The target is a DUF2804 domain-containing protein from Solirubrobacterales.

Target sequence: MSVTAPYRGPLGAPTPERPLVALPPDPLPMVRDRRLRKGWRYVGVFTPELSLCLALAQVGPFRQSFWAVWDRAAGQLHDRTKRHAGGVRMTPGRAQLQSADATIDLRFDEDDGSPIETITPYGGAYAWTIKRGAVAIRGSVHVGGREHLIDGLAVIDDSGGYPPRHTVWNWAAGIGEDVAGRTIAWNLATGIHDDAFASEQTVWIDGVPRHVGPVRFAVDLSAVDDALGQRDGERPVPDDERGVALRFTREAVREHHENLLLMRQSYEQPFGTVSGRLPGGVELRTGFGVMEHHDVVW

Starting minibinder sequence: RSPRARRLDRRIRELLAEIQRLARETGDPEVKVSAQNHAEFLQAVLALGTDDADFLQLAVDIAENFLARVQ

Computed backbone of the complex, before any changes:
């Protein structure tokens, strides 16, 4: 079975357009089309007081884990990246860290967050992702001698497959509230799963997902605009017709650079505050999230 | 198959045997998981039956680097 066209849909939707290919938890070959199998889960939690993430990834025979806690009130970032599980454990409905530096224990419902699935062809292979926005998440974080109780919202990224050996992407995700008081989550990306008609780009409004985009990221990750950019100055543009004008103020930056003989990674993921207008005409009152640039040979 | 691809295929089989032995014998749980993963990788490469010597060389390099780091 092969993937001949990009696919986007609600997870579990029975449609003839959905490719019938092997996806987790089905076993996937470690190598396909001369590419290593990749897979990961990323859990991000964004509240006014605290931003955090955990991830566990495997690329062929290699593993990587990372976690971070940005304690905004204390102005302290705690983070680690390891070439093994590093005490990070992902099980159904649970994301945990147990290490000398920190303990994190978070629980959520796997069916929450109105998951959107994307399956994209890449040469003779394919990649797959499931994105969940506004997932209710509860638990605790112990780090830096401080305890934080979590009762908030998360974004969750499950990804896998065989993206190109050299892959470069930008990504933005977060949680906020719009000017109408609605709960907002977003997932925006370029460079991967970004076909205009079947992309991973989604805004959840009170938990209801909307396909959005295309968008364009500023090189320094300070902004996201629609792919149309700004219009020619031929006529005034009313406020509700202005393009996407998302602005990001970085507060704390995670980064990781890897230069092994056969693999290179340049990875930056700032936490910060998010303001302005999301795709789909959503004006944020508050927003917290991440931006990310990832340039990898894998 | 080209002579280079045949030599690399033989080297991969040697590395696979060594890595499988490490996976059985090591007392370090992280080394065990990594050895199991590298063995699965080499098995997958052999199963391709490819004549692509550059790809086979990549697999050899990955396996040799792993063994150098754990021994």
């Amino acid at each position: 079975m092969s993937v001949t066209a990009p696919y986007r849909g609600p997870l579990g939707a029975p449609t003839p357009e959905r490719p019938l290919v092997a996806l987790p938890p089905d076993p996937l070959p470690m190598v396909r089309d001369r590419r290593l199998r990749k897979g990961w889960r990323y859990v991000g939690v964004f509240t006014p007081e605290l931003s955090l993430c955990l991830a566990l990834a495997q690329v062929g025979p290699f593993r990587q884990s990372f976690w971070a806690v940005w304690d905004r009130a204390a102005g302290q970032l705690h983070d680690r990246t390891k070439r093994h599980a590093g005490g990070v454990r992902m099980t159904p409905g649970r994301a945990q860290l147990q290490s000398a530096d920190a303990t994190i224990d978070l629980r959520f419902d796997e069916d929450d967050g109105s998951p959107i699935e994307t399956i994209t062809p890449y040469g003779g292979a394919y990649a797959w992702t499931i994105k969940r926005g506004a997932v209710a998440i509860r638990g605790s974080v112990h780090v830096g001698g401080r305890e934080h109780l979590i009762d908030g919202l998360a974004v969750i990224d499950d990804s896998g497959g065989y993206p190109p050996r050299h892959t470069v992407w930008n990504w933005a995700a977060g949680i906020g509230e719009d000017v109408a008081g609605r709960t907002i989550a977003w997932n925006l990306a370029t460079g991967i799963h970004d076909d205009a008609f079947a992309s991973e780009q989604t805004v959840w409004i009170d938990g209801v997902p909307r396909h959005v985009g295309p968008v364009r990221f500023a090189v320094d990750l300070s902004a996201v605009d629609d792919a149309l950019g700004q219009r020619d100055g031929e006529r005034p543009v009313p406020d509700d017709e202005r393009g996407v004008a998302l602005r990001f103020t970085r507060e704390a930056v995670r980064e990781h650079h890897e230069n092994l003989l056969l693999m290179r990674q340049s990875y930056e993921q700032p936490f910060g505050t998010v303001s302005g207008r999301l795709p789909g005409g959503v004006e944020l009152r508050t927003g917290f999230g991440v931006m990310e640039h990832h340039d990898v040979v894998w | 198959r080209s002579p280079r691809a045949r030599r690399l295929d033989r080297r991969i089989r040697e590395l696979l045997a060594e890595i499988q032995r490490l996976a059985r014998e090591t007392g370090d749980p992280e080394v065990k998981v990594s050895a199991q993963n590298h063995a699965e990788f080499l098995q997958a490469v052999l199963a391709l039956g490819t004549d692509d010597a550059d790809f086979l060389q990549l697999a050899v390099d990955i396996a040799e680097n792993f063994l150098a780091r754990v021994q």

Every structure and binding outcome here is a computed prediction, not a measurement.

## Mutant 1: A44T+I62K

Here's what A44T+I62K does to the starting binder, our first reference: it sharply lowers predicted affinity. In the reference, A44 on helix 2 rests against target V31, and I62 on helix 3 lies against target F62 and L262. The mutant cannot be placed reliably on the target, so its contacts are unknown. Threonine may crowd a snug site, or lysine may suit its nonpolar neighbours poorly.

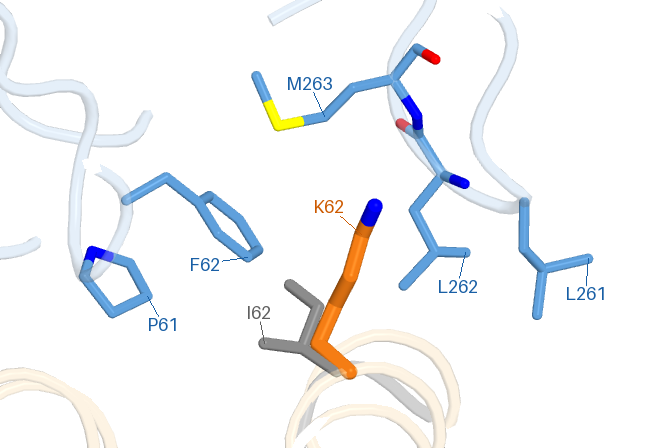
I62K overlaid on the reference pose near target F62 and L262, with the old side chain gray, the new one orange and target residues blue. Each close-up shows one of several predicted models, with close polar atoms joined by dashes; the discussion ignores those that don't recur across predictions.

## Mutant 2: S34R+L58I

For the binder in complex with the target, S34R+L58I is predicted to reduce affinity greatly. Binder S34, on helix 2, only grazes target R63, and the arginine replacing it finds no lasting partner. On helix 3, isoleucine at 58 meets target L262 just as leucine does. These contacts do not explain the loss, although a positive charge near target R63 could be unfavorable.

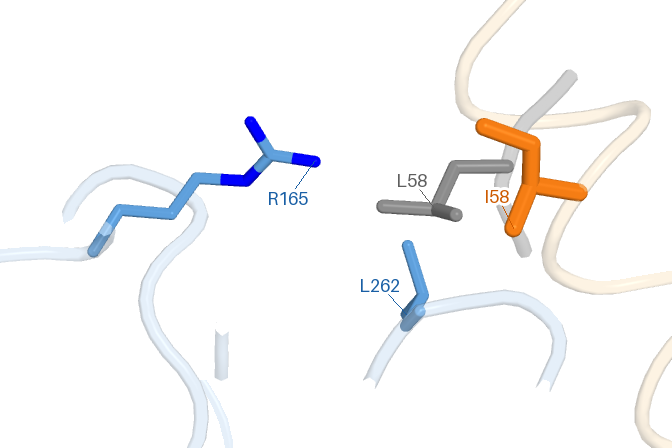
L58I beside target R165 and L262.

## Mutant 3: E40R+A44G

With E40R+A44G, the modelled complex seems more loosely bound than the reference. Binder E40, on helix 2, lies against target M30 and forms a salt bridge, a pairing of opposite charges, with target R37. Arginine keeps only the M30 contact, while glycine at 44 scarcely reaches target V31. Binder F41 also loses target M30, and a new contact between binder L48 and target R34 apparently fails to compensate.

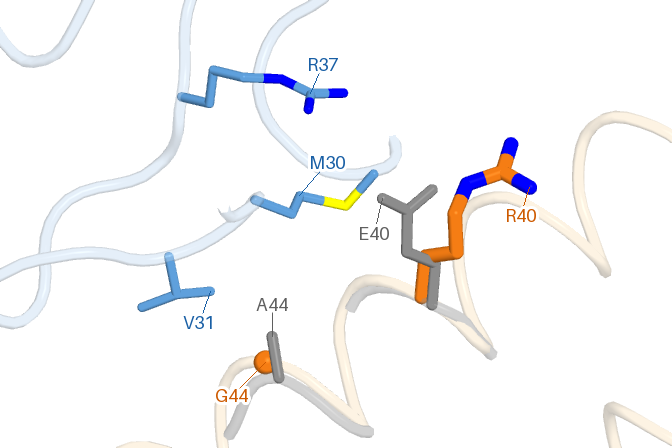
E40R+A44G with target M30, V31 and R37.

## Mutant 4: E40K+L58E

The binder bearing E40K+L58E is expected to stick to the target far worse than the reference. Lysine at 40 gives up the bridge to target R37 and only brushes target M30. Glutamate at 58 stays against target L262 and pairs with target R165, while binder E30 loses its bridge to target R63. A new salt bridge, then, does not guarantee a better interface overall.

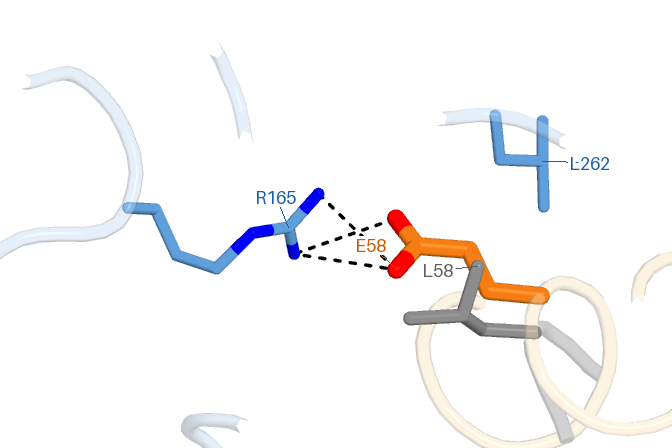
L58E with target R165 and L262.

## Mutant 5: E30T+R69Q

Here's what E30T+R69Q does to this binder: it leaves predicted affinity about unchanged, and the reference stays. On helix 2, threonine at 30 trades the salt bridge with target R63 for a backbone hydrogen bond to that residue and contact with target H84. On helix 3, glutamine at 69 removes a positive charge near target R83 but hardly touches it. The losses and gains may cancel, or each may be small.

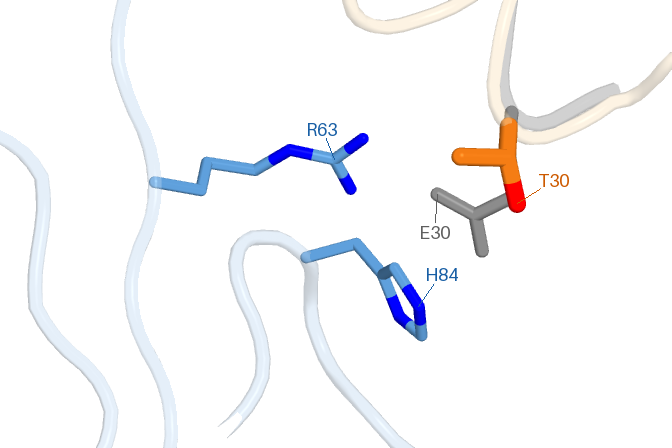
E30T near target R63 and H84.

## Mutant 6: E40Y+R69Y

In the computed complex, E40Y+R69Y is a strongly affinity-reducing change. Tyrosine at 40 keeps contact with target M30 but cannot form the salt bridge to target R37, and binder A44 loses target V31. Tyrosine at 69 replaces a like-charge approach to target R83 with packing against it. That looks harmless, so position 40 is the likelier source of the loss.

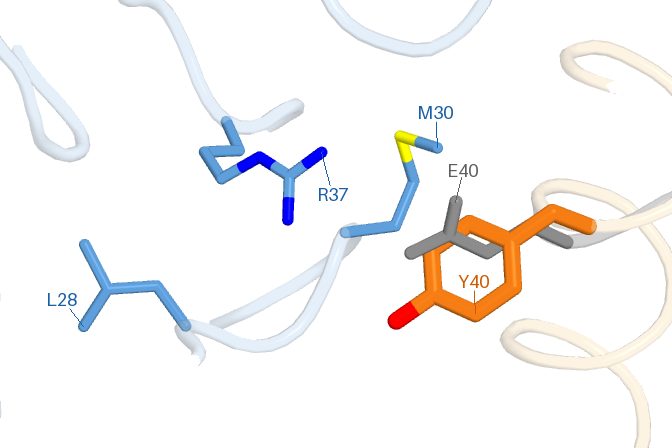
E40Y among target L28, M30 and R37.

## Mutant 7: E30T+N37I

With E30T+N37I, the predicted complex seems much more loosely bound. Isoleucine at 37, on helix 2, touches target P61 as asparagine does. This time threonine at 30 gains no stable contact in exchange for the bridge to target R63, and binder E40 loses its bridge to target R37. Since E30T is tolerated in mutant 5, suspicion falls on N37I, though neither substitution is tested alone.

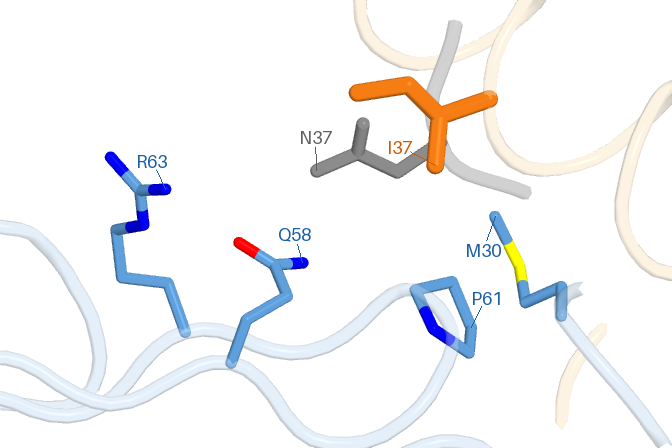
N37I with target M30, Q58, P61 and R63.

## Mutant 8: E40F+F41V

The binder bearing E40F+F41V is predicted to hold the target far less well than the reference. Binder F41, on helix 2, normally nestles among target M30, V31, L36 and P61. No trustworthy bound arrangement emerges for the mutant. Plausibly, valine underfills this hydrophobic patch while phenylalanine at 40 removes the charge that pairs with target R37.

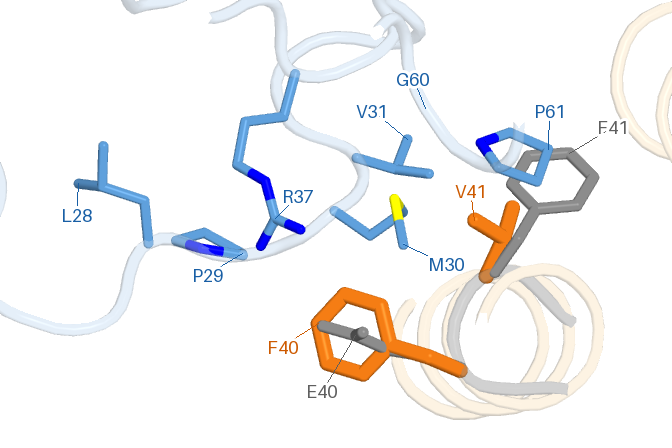
E40F+F41V overlaid on the reference pose near target M30, V31, R37 and P61.

## Mutant 9: N37Y+I62Y

Here's what N37Y+I62Y does to this binder: it lowers computed affinity steeply. In the reference, N37 touches target P61, and I62 touches target F62 and L262. The mutant's position on the target is too uncertain to read new contacts from it. Both tyrosines add bulk, so crowding is a possible explanation.

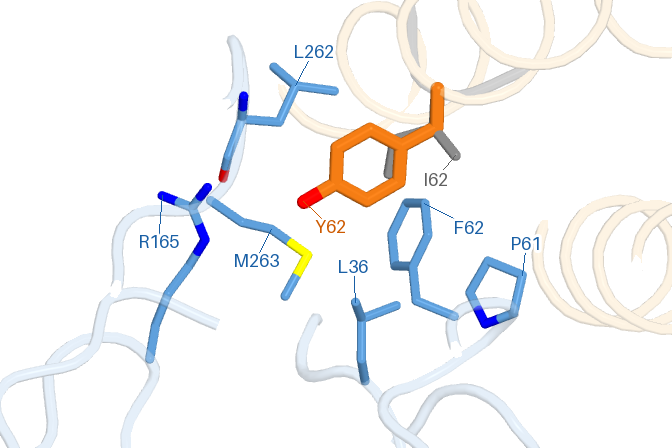
I62Y overlaid on the reference pose near target F62, L262 and M263.

## Mutant 10: V33D+F41W

For the bound binder, V33D+F41W is predicted to reduce affinity. On helix 2, aspartate at 33 turns valine's packing against target R63 into a salt bridge and reaches target H84. Tryptophan at 41 keeps target M30, L36 and P61 but exchanges V31 for G60.

The effects spread. Binder N37 leaves target P61 to hydrogen-bond with target R63, binder L48 meets target M30, and binder D54 pairs with target R34. Meanwhile, binder E30 loses its bridge to target R63, and binder E40 leaves target M30. This reshuffling offers no single clear cause.

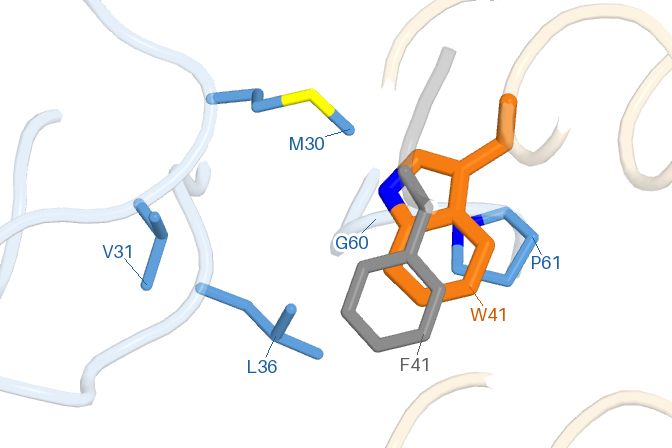
F41W among target M30, V31, L36, G60 and P61.

## Mutant 11: N37D+R69E

With N37D+R69E, the modelled complex seems more tightly bound, and this mutant becomes the reference. Aspartate at 37 keeps asparagine's contact with target P61 and adds a hydrogen bond to target Q58 and a salt bridge to target R63, which binder E30 no longer bridges. Glutamate at 69 converts a likely repulsion from target R83 into a salt bridge. Both substitutions put an acid beside a target arginine, and either or both could supply the gain.

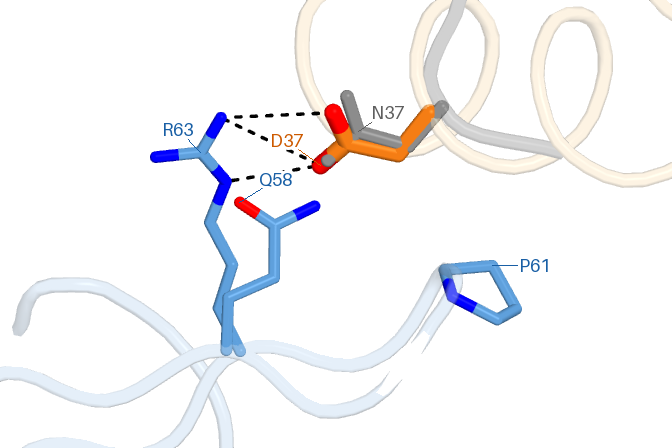
N37D with target Q58, P61 and R63.

## Mutant 12: D37S+F55Y

The binder bearing D37S+F55Y is expected to stick worse than the new reference. Serine at 37 touches target P61 and hydrogen-bonds to its backbone, but loses aspartate's links to target Q58 and R63. On helix 3, F55 lies against target V31 and R34, whereas tyrosine only skims them. Either loss could matter, even though binder A44 gains contact with target M30.

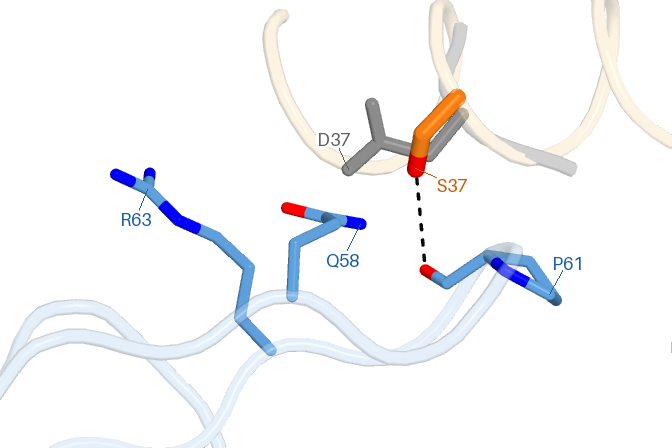
D37S beside target Q58, P61 and R63.

## Mutant 13: D61Q+I62E

Here's what D61Q+I62E does to this binder: it keeps predicted affinity roughly level, and is not carried forward. On helix 3, D61 touches target L261 and L262, while glutamine keeps only L261. Glutamate at 62 retains target F62 and adds L262. Binder F41 also reaches target L262, as binder L58 shifts from target L262 to L261. Position 62 evidently need not be strictly hydrophobic, perhaps because glutamate's methylene groups can still pack.

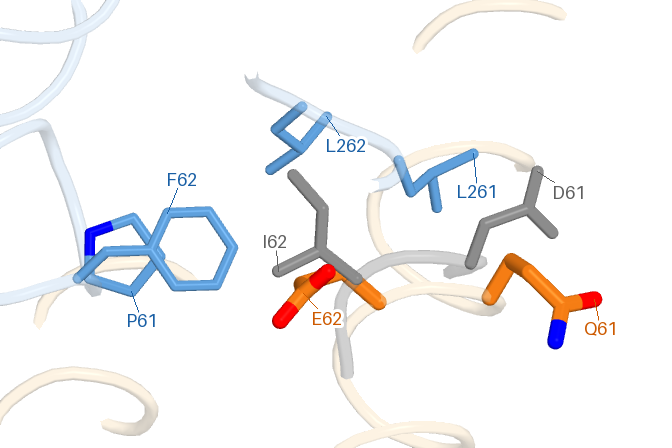
D61Q+I62E with target P61, F62, L261 and L262.

## Mutant 14: L48E+L58F

For the binder in complex with the target, L48E+L58F is predicted to enhance affinity, and it joins N37D+R69E in the reference. On helix 2, L48 touches target V31. Glutamate instead lies along target R32 and D33 and hydrogen-bonds to the backbone of target D33 and R34, which a leucine side chain cannot do.

Phenylalanine at 58 keeps target L262 and extends to target L36 and M263, while binder A44 gains target M30. Polar anchoring of the loop and fuller hydrophobic packing may both contribute.

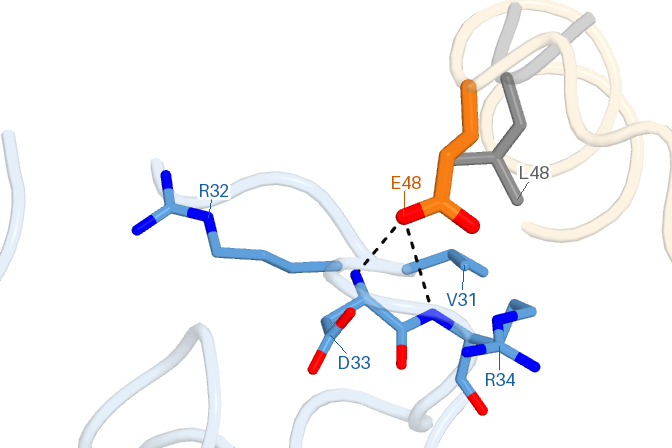
L48E alongside target V31, R32, D33 and R34.

## Mutant 15: D37Y+H38M

With D37Y+H38M, the computed complex seems looser than the updated reference. Tyrosine at 37 lies against target Q58, P61 and R63 without aspartate's hydrogen bond or salt bridge. Next to it on helix 2, methionine at 38 keeps histidine's contact with target P61 and adds target F62. Binder E30 regains its bridge to target R63, but binder F58 loses target M263. Extra packing seems a poor replacement for the polar bonds at 37.

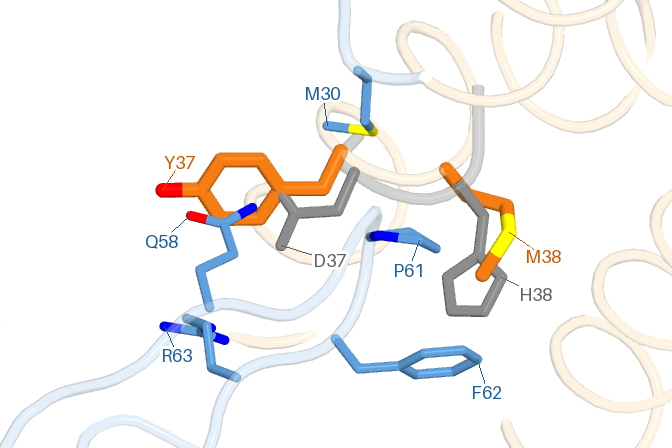
D37Y+H38M near target Q58, P61, F62 and R63.

## Mutant 16: F55L+F58E

The binder bearing F55L+F58E is predicted to grip the target less well than the reference. Leucine at 55 loses target V31 and only grazes target R34. Glutamate at 58 keeps target L262 and again pairs with target R165, but gives up target L36 and M263. Binder E48 also stops packing against target R32 and D33, although binder I62 gains target L262. The new charge pair apparently cannot repay the lost packing.

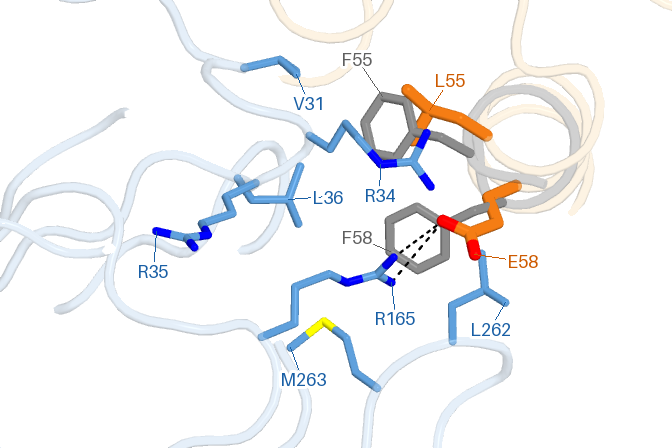
F55L+F58E with target V31, R34, L36, R165, L262 and M263.

## Mutant 17: D37E+F55W

Here's what D37E+F55W does to this binder: it lowers predicted affinity, so the reference stands. Glutamate at 37 keeps the hydrogen bond to target Q58 and contact with P61 but loses the bridge to target R63, suggesting that length matters as well as charge. Tryptophan at 55 still meets target V31 and R34, and binder T50 gains a hydrogen bond to that arginine. However, binder A44 loses target M30, and binder E48 loses its packing on target R32 and its bond to the target D33 backbone. The larger ring may disturb its neighbours.

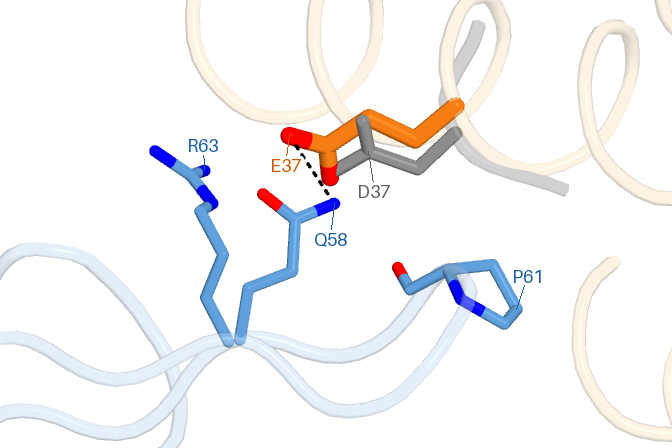
D37E near target Q58, P61 and R63.

## What the target wants

The best design is mutant 14, which carries N37D+L48E+L58F+R69E. Its interface is modelled with confidence, and it is predicted to bind far better than the starting binder.

Final sequence: RSPRARRLDRRIRELLAEIQRLARETGDPEVKVSAQDHAEFLQAVLAEGTDDADFLQFAVDIAENFLAEVQ

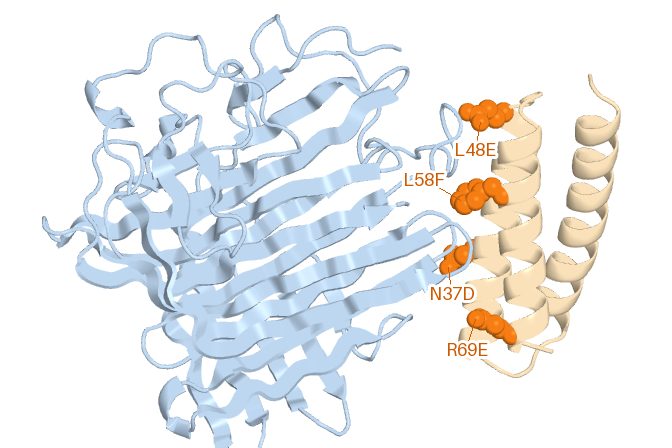
The whole final complex, with the target pale blue, the binder pale orange and the side chains of N37D+L48E+L58F+R69E as orange spheres.

The predictions favor hydrophobic packing from binder helices 2 and 3. F41 sits among target M30, V31, L36 and P61, with the small A44 against target M30 and V31. F55 covers target V31 and R34, and F58 reaches target L36, L262 and M263. Phenylalanine is favored over the alternatives tried at 41, 55 and 58.

Around that packing, the predictions favor well-placed acids facing an arginine-rich surface. Binder D37 links target Q58 and R63, while binder E40, D52 and E69 pair with target R37, R34 and R83, respectively. Binder E48 holds the loop backbone at target D33 and R34.

Because substitutions come in pairs, advice on any single position is an inference. With that caution, the predictions argue against removing the acid at binder position 40, replacing aspartate at 37 even with glutamate, resizing residues 41, 44 or 55, putting lysine or tyrosine at 62, or trading the ring at 58 for a salt bridge.